The target is an HNH endonuclease from an unclassified Mesorhizobium, possibly a single domain of it.

Target sequence: MEKRAAHVAVYRAIRSGKLTRGCCEVCGSEKNVDAHHAVEIDSEAYSKPLDSIVWLCRSHHRRLHSRLRKQGGAA

Starting antibody Fv, numbered sequentially along each chain: VH: QVQLVQSGAEVKKPGSSVKVSCKASGGSLLYYKVSWVRQAPGQGLEWMGGIYPLLDYANYAQKFQGRVTITADESTSTAYMELSSLRSEDTAVYYCARGYLLLIRRGMSVWGKGTTVTVSS VL: QSVLTQPPSVSAAPGQKVTISCSGSSSNIGSQAVSWYQQLPGTAPKLLIYDNSKRPSGIPDRFSGSKSGTSATLGITGLQTGDEADYYCGTNDYSSGAYGVFGGGTKLTVL

Modelled complex:
């Protein structure tokens, strides 16, 4: 399942009202909130894109990716 | 199977502090949220706060803001909750619980057995 | 004070069905996923239902969950004496600064 196809599915679901954008799961912020597919918990997250969404503000989303790169690099 | 092993019971005097530990055995805390939930005798569950160890980010219920500090040590897979300025109404069982870091909607799936903290003079 | 309201107690006979309600608001149940926890006497809570209606592995299908508007419901069919416990709903409420909230709990008695 392609990452791009999963992003398109989420975008379309938001536009159609099937999926409502939430607050950042970490801090509760409503500003600059993006969808993150939780591949860290579910390796099939991209194949079920609407069921794997975690809402993160840009700040926590960037921090998550930064910390994941350090964890992967350490391995 | 992961188990959350908590430190032993504590008896404290009013005005002191307590620090309870929660160690993941057979698993990790890194990719999870660790919450602290207390239960006074005969009362319901009360969420105190939680930490995202990977993000080094903690948040707290407003009631406990300023008195509680939650930390985590990645090298030992251990979370800590410290409650200061103890009062008699802080007498409770303190639970740690592990939920998914990124999917709060999946709930708190693993719980420690609880640590009894008694505050009396 | 809990922002989620549950009845303090419910009861029914073995084999019957009960429902336990959890009433909240648009800032919590209305917009956030609901979990349910079982606490048997003298034990830690155990997750029964997550994401409104899903069961963890090992939870029998006679436990069900649903939500509508700002209310959530736990259903238990085929009641057994071992189901006597306290039941808590839980969710988040970011508008009040509470990133985790529980209902006040419901004591289930199986008569």

All structures, and all judgments of whether binding rises, falls or holds, are computed rather than measured.

## Variant 1

Problem: Do heavy-chain Leu103 to Ile, Ile104 to Phe and Arg106 to Gln reduce predicted affinity relative to the starting design, our template?

Solution: No, it stays about level. These CDR-H3 positions give up packing on target Ala38, Val54 and Glu25, and a hydrogen bond to Glu25, which suggests those contacts are dispensable. The template stays.

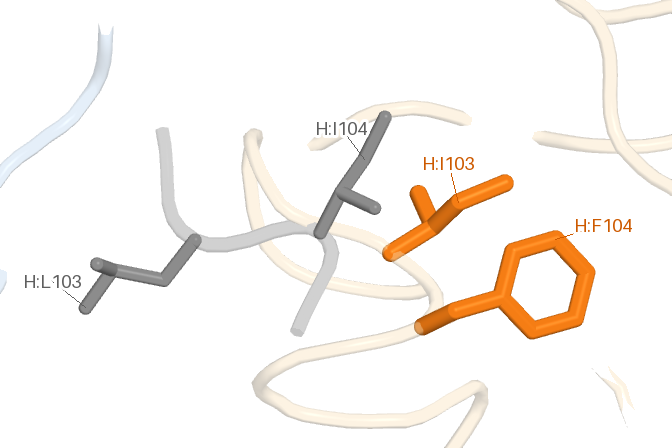
Heavy-chain Leu103 to Ile and Ile104 to Phe, old binder overlaid on the new pose, with old side chains gray, new ones orange and no target residue (blue elsewhere) close enough to draw. Here and below, any dashes link polar atoms that lie close in one sampled model; only those that persist from model to model count as bonds in the text.

## Variant 2

Problem: With heavy-chain Leu30 to Ile, Tyr31 to Phe and Tyr57 to Arg, would predicted binding remain the same?

Solution: Yes, roughly. Phe31 adds packing on target Glu40 and Ile41, perhaps offset by Arg57 placing its positive charge beside target Arg63. The template stays.

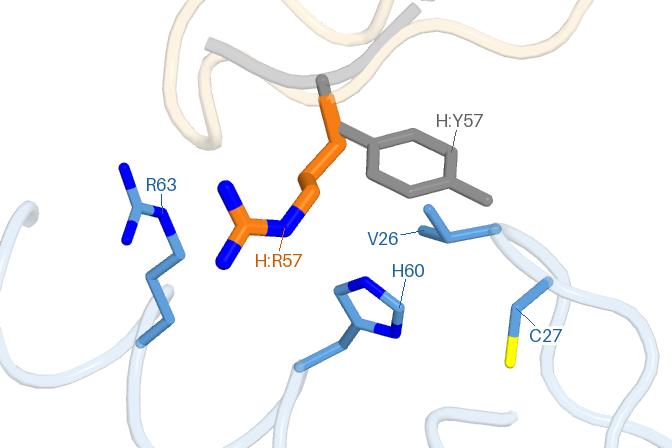
Heavy-chain Tyr57 to Arg, with target Val26, His60 and Arg63.

## Variant 3

Problem: True or false: heavy-chain Asn59 to Trp with light-chain Gln32 to Arg strengthens predicted binding.

Solution: True. In CDR-H2, Trp59 keeps the hydrogen bond to the backbone of target Val26 and adds packing on this hydrophobic residue, which heavy-chain Tyr52 and Leu55 release. Arg32 only grazes target Cys23, so the tryptophan is the likelier cause, though not isolated. This becomes the template.

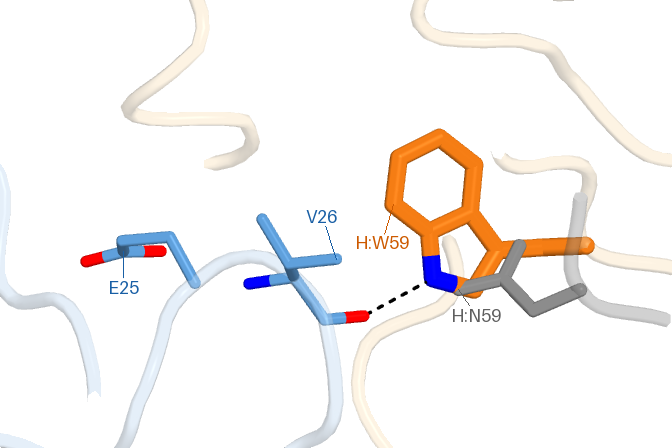
Heavy-chain Asn59 to Trp, with target Glu25 and Val26.

## Variant 4

Problem: Classify predicted binding after heavy-chain Leu55 to Met and Arg106 to Pro as increased, decreased or unchanged.

Solution: Essentially unchanged. Met55, flexible and hydrophobic, keeps leucine's contacts with target His60 and Arg63 and adds Leu64. Pro106 loses a hydrogen bond to the backbone of target Asp51. The template stays.

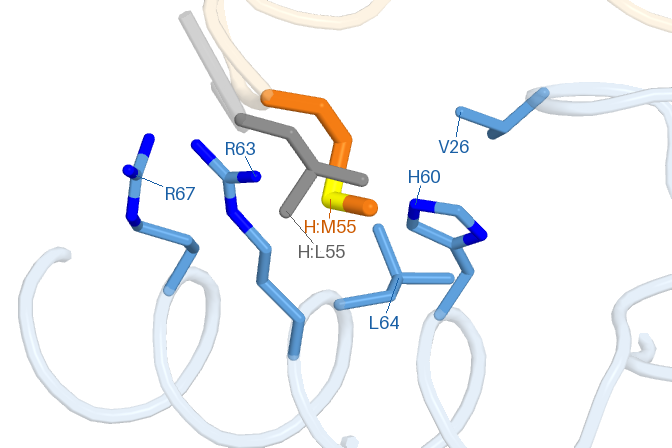
Heavy-chain Leu55 to Met, with target His60, Arg63 and Leu64.

## Variant 5

Problem: Quick check on heavy-chain Leu101 to Val with light-chain Tyr94 to Trp: predicted gain, loss or wash?

Solution: A wash. The shorter Val101 loosens its hold on target Val54, while Trp94 gains packing on target Cys23, possibly compensating. The template stays.

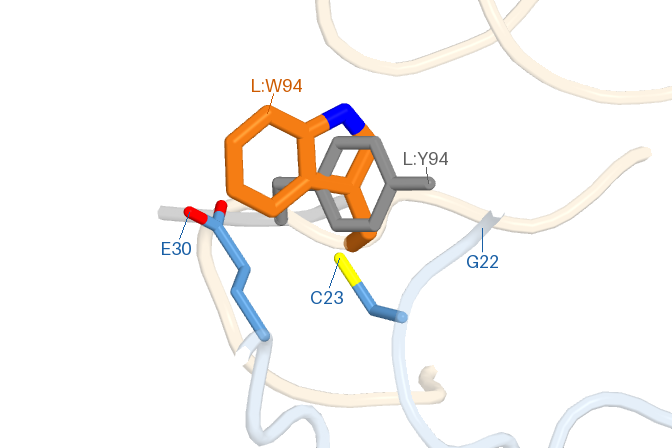
Light-chain Tyr94 to Trp, with target Gly22, Cys23 and Glu30.

## Variant 6

Problem: Does heavy-chain Leu103 to Ser, with light-chain Ser31 to Arg and Ala33 to Gly, compromise predicted binding?

Solution: No, it is an improvement, though the contacts do not explain why. Position 103 loses a faint touch on target Glu25, Arg31 just brushes target Cys23, and Gly33 makes no lasting contact. This becomes the template.

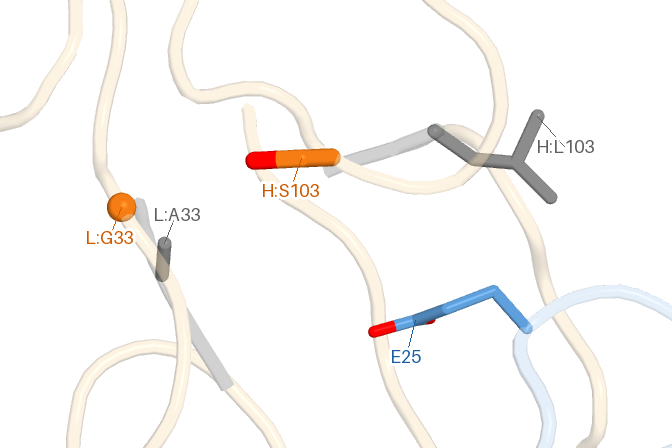
Heavy-chain Leu103 to Ser and light-chain Ala33 to Gly, with target Glu25.

## Variant 7

Problem: Do heavy-chain Tyr52 to Ile, Leu54 to Tyr and Tyr100 to Arg reduce predicted affinity?

Solution: Yes, greatly. Position 52 loses target Leu64, and position 100 loses target Ile41. Tyr54 reaches over to hydrogen-bond with target His36 and Glu40, and the pose shifts. The new bonds apparently cannot replace the lost hydrophobic fit. The template stays.

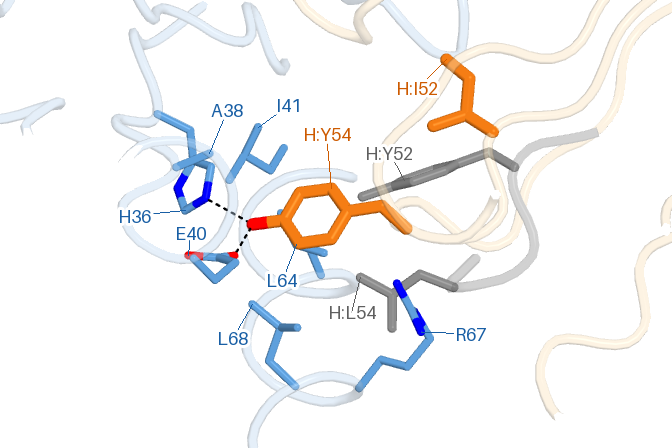
Heavy-chain Leu54 to Tyr and Tyr52 to Ile, with target His36, Glu40, Leu64 and Arg67.

## Variant 8

Problem: If heavy-chain Leu101 to Phe and light-chain Lys54 to Asn were the only differences, would predicted binding hold?

Solution: No, it would decrease. Phe101 keeps target Val54 and adds Ala38 and Ile41, but neighboring heavy-chain Leu102 comes off target Glu25. Asn54 also removes a positive charge near target Asp51. Either could matter. The template stays.

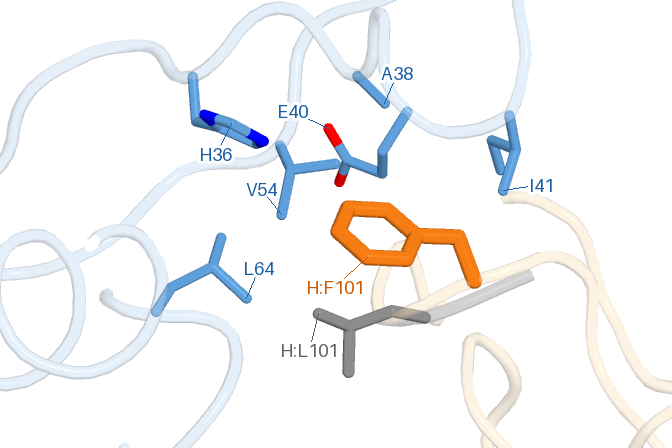
Heavy-chain Leu101 to Phe, with target Ala38, Ile41 and Val54.

## Variant 9

Problem: True or false: heavy-chain Leu101 to Phe with Met108 to Leu strengthens predicted binding.

Solution: False; it weakens. Phe101 spreads across target His36, Ala38, Glu40, Ile41 and Val54, while position 108 stays off the target. Heavy-chain Leu102 again loses target Glu25, suggesting that the bulky ring displaces the loop. The template stays.

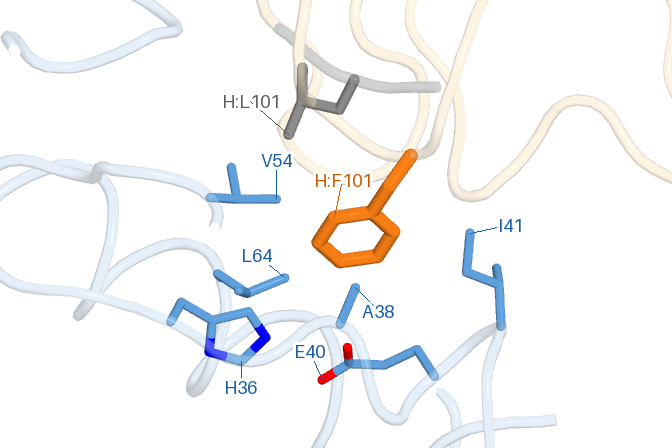
Heavy-chain Leu101 to Phe, with target His36, Ala38, Glu40, Ile41 and Val54.

## Variant 10

Problem: Classify the predicted effect on binding of heavy-chain Tyr31 to Thr, Leu54 to Trp and Leu101 to Phe.

Solution: Sharply decreased. The small Thr31 abandons target Glu40, Ile41 and Leu68. Trp54 trades target Leu68 for Arg63, and Phe101 leaves target Val54. Uncovering the hydrophobic Leu68 is one plausible cost. The template stays.

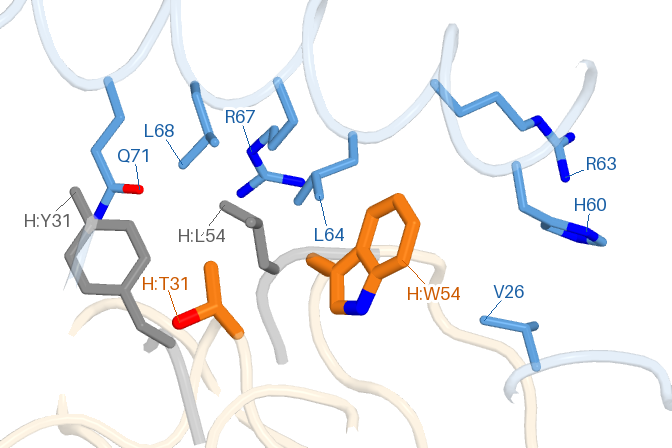
Heavy-chain Leu54 to Trp and Tyr31 to Thr, with target Arg63, Leu64, Arg67 and Leu68.

## Variant 11

Problem: Heavy-chain Leu54 to Lys with Leu102 to Phe: predicted gain, loss or wash?

Solution: A large loss. Lys54 gains hydrogen bonds to target Gln71 and the Arg67 backbone, but leaves Leu64 and brings positive charge to an arginine-rich helix. Phe102 loses target Val26 and Val54 and only skims Glu25. Both may contribute. The template stays.

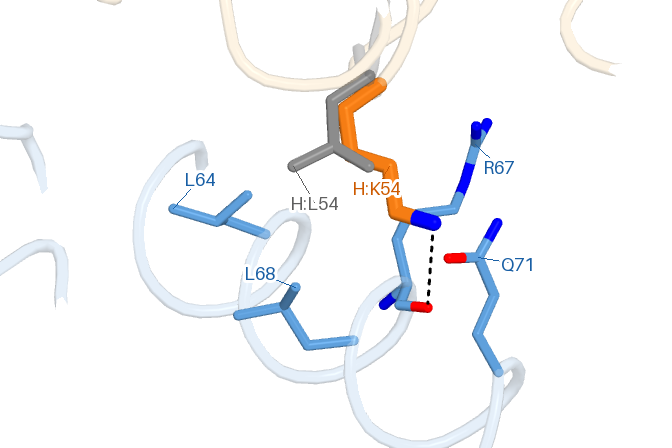
Heavy-chain Leu54 to Lys, with target Leu64, Arg67, Leu68 and Gln71.

## Variant 12

Problem: Do heavy-chain Lys33 to Ser and Ile104 to Gly, with light-chain Gly100 to Thr, compromise predicted binding?

Solution: No, they improve it. Ile104 had no stable contact, whereas the backbone of Gly104 hydrogen-bonds to target Glu25, perhaps because glycine lets the loop approach. Heavy-chain Tyr100 gains a hydrogen bond to target Glu40. Ser33 and Thr100 stay off the target, but could act indirectly. This becomes the template.

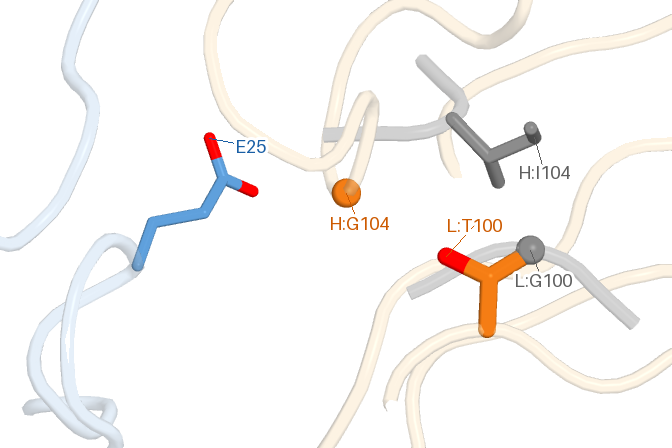
Heavy-chain Ile104 to Gly and light-chain Gly100 to Thr, with target Glu25.

## Variant 13

Problem: Do heavy-chain Leu55 to Trp and Tyr57 to Phe reduce predicted affinity?

Solution: Yes. Trp55 touches more of the target but loses the backbone hydrogen bond to target Arg63. Heavy-chain Leu54 comes off target Leu64, and Phe57 loosens on target Val26. The larger ring may crowd its neighbors. The template stays.

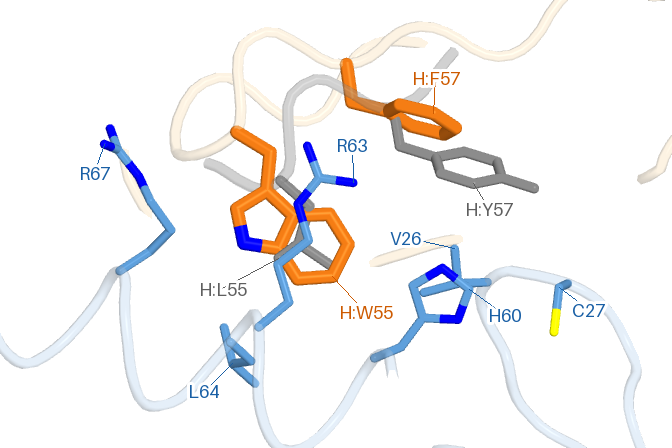
Heavy-chain Leu55 to Trp and Tyr57 to Phe, with target Val26, Arg63 and Leu64.

## Variant 14

Problem: With heavy-chain Arg105 to Lys and light-chain Arg32 to Glu, would predicted binding remain the same?

Solution: No, it would increase. Arg105 hydrogen-bonded to the backbone of target Leu50 and Ile53; Lys105 bonds to that of Asp51 and packs on Val54. Glu32 leaves target Cys23 and sits near target Glu25, normally a repulsive pairing. However, light-chain Arg31 takes over Cys23 and light-chain Asn92 bonds to Glu25, so the gain may come from rearrangement. This becomes the template.

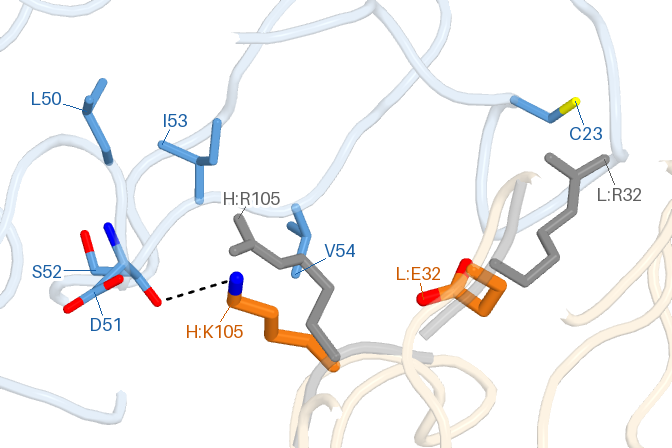
Heavy-chain Arg105 to Lys and light-chain Arg32 to Glu, with target Cys23, Asp51 and Val54.

## Variant 15

Problem: True or false: heavy-chain Leu55 to Asp with Leu101 to Lys strengthens predicted binding.

Solution: False; it is far weaker, and no reliable pose emerges. Leu55 lay against target Arg63 and Leu64, and Leu101 against target Glu25 and Val54. Although each new charge complements a nearby one, burying charges against leucine and valine is probably too costly. The template stays.

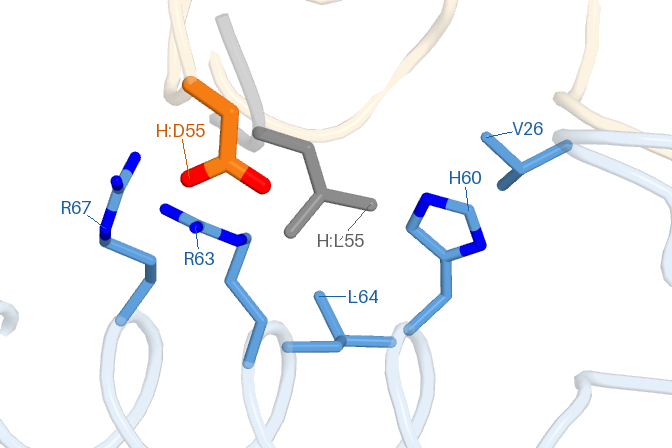
Heavy-chain Leu55 to Asp, overlaid on the template's pose, with target Arg63, Leu64 and Arg67.

## What the target wants

Variant 14 is the best design, with a confidently modelled interface and far better predicted binding than the start.

Its sequence: VH: QVQLVQSGAEVKKPGSSVKVSCKASGGSLLYYSVSWVRQAPGQGLEWMGGIYPLLDYAWYAQKFQGRVTITADESTSTAYMELSSLRSEDTAVYYCARGYLLSGKRGMSVWGKGTTVTVSS VL: QSVLTQPPSVSAAPGQKVTISCSGSSSNIGREGVSWYQQLPGTAPKLLIYDNSKRPSGIPDRFSGSKSGTSATLGITGLQTGDEADYYCGTNDYSSGAYTVFGGGTKLTVL

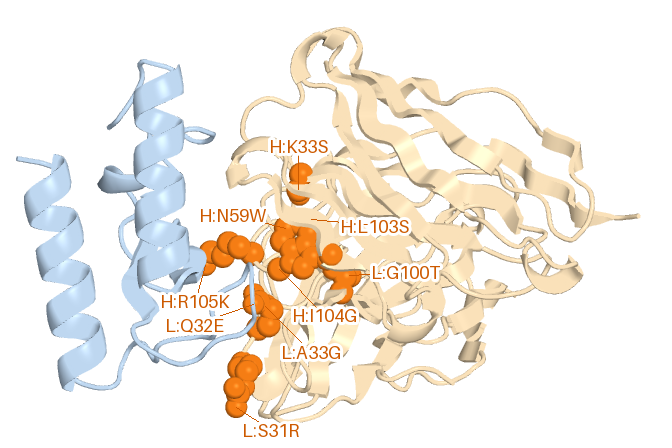
The final complex, target pale blue and binder pale orange, with side chains that differ from the start as orange spheres.

Mutations came in groups, so individual preferences are inferred. On the target helix spanning Arg63 to Gln71, the predictions favor heavy-chain leucines at 54 and 55 (methionine is tolerated at 55), flanked by aromatics at 31 and 52. Heavy-chain Asp56 pairs with target Arg67, and heavy-chain Tyr57 and Trp59 cover target Val26.

In heavy-chain CDR-H3, they favor Tyr100 against target His36, Glu40 and Ile41, leucines at 101 and 102, and small residues at 103 and 104, where the backbone hydrogen-bonds to target Glu25. Heavy-chain Lys105 and light-chain Lys54 meet target Asp51, while light-chain Arg31 pairs with target Glu30 and joins light-chain Tyr94 on target Cys23.

The predictions disfavor large rings or charges at heavy-chain 54, 55 and 101. Every variant carrying one fares worse, even when the new side chain touches more of the target.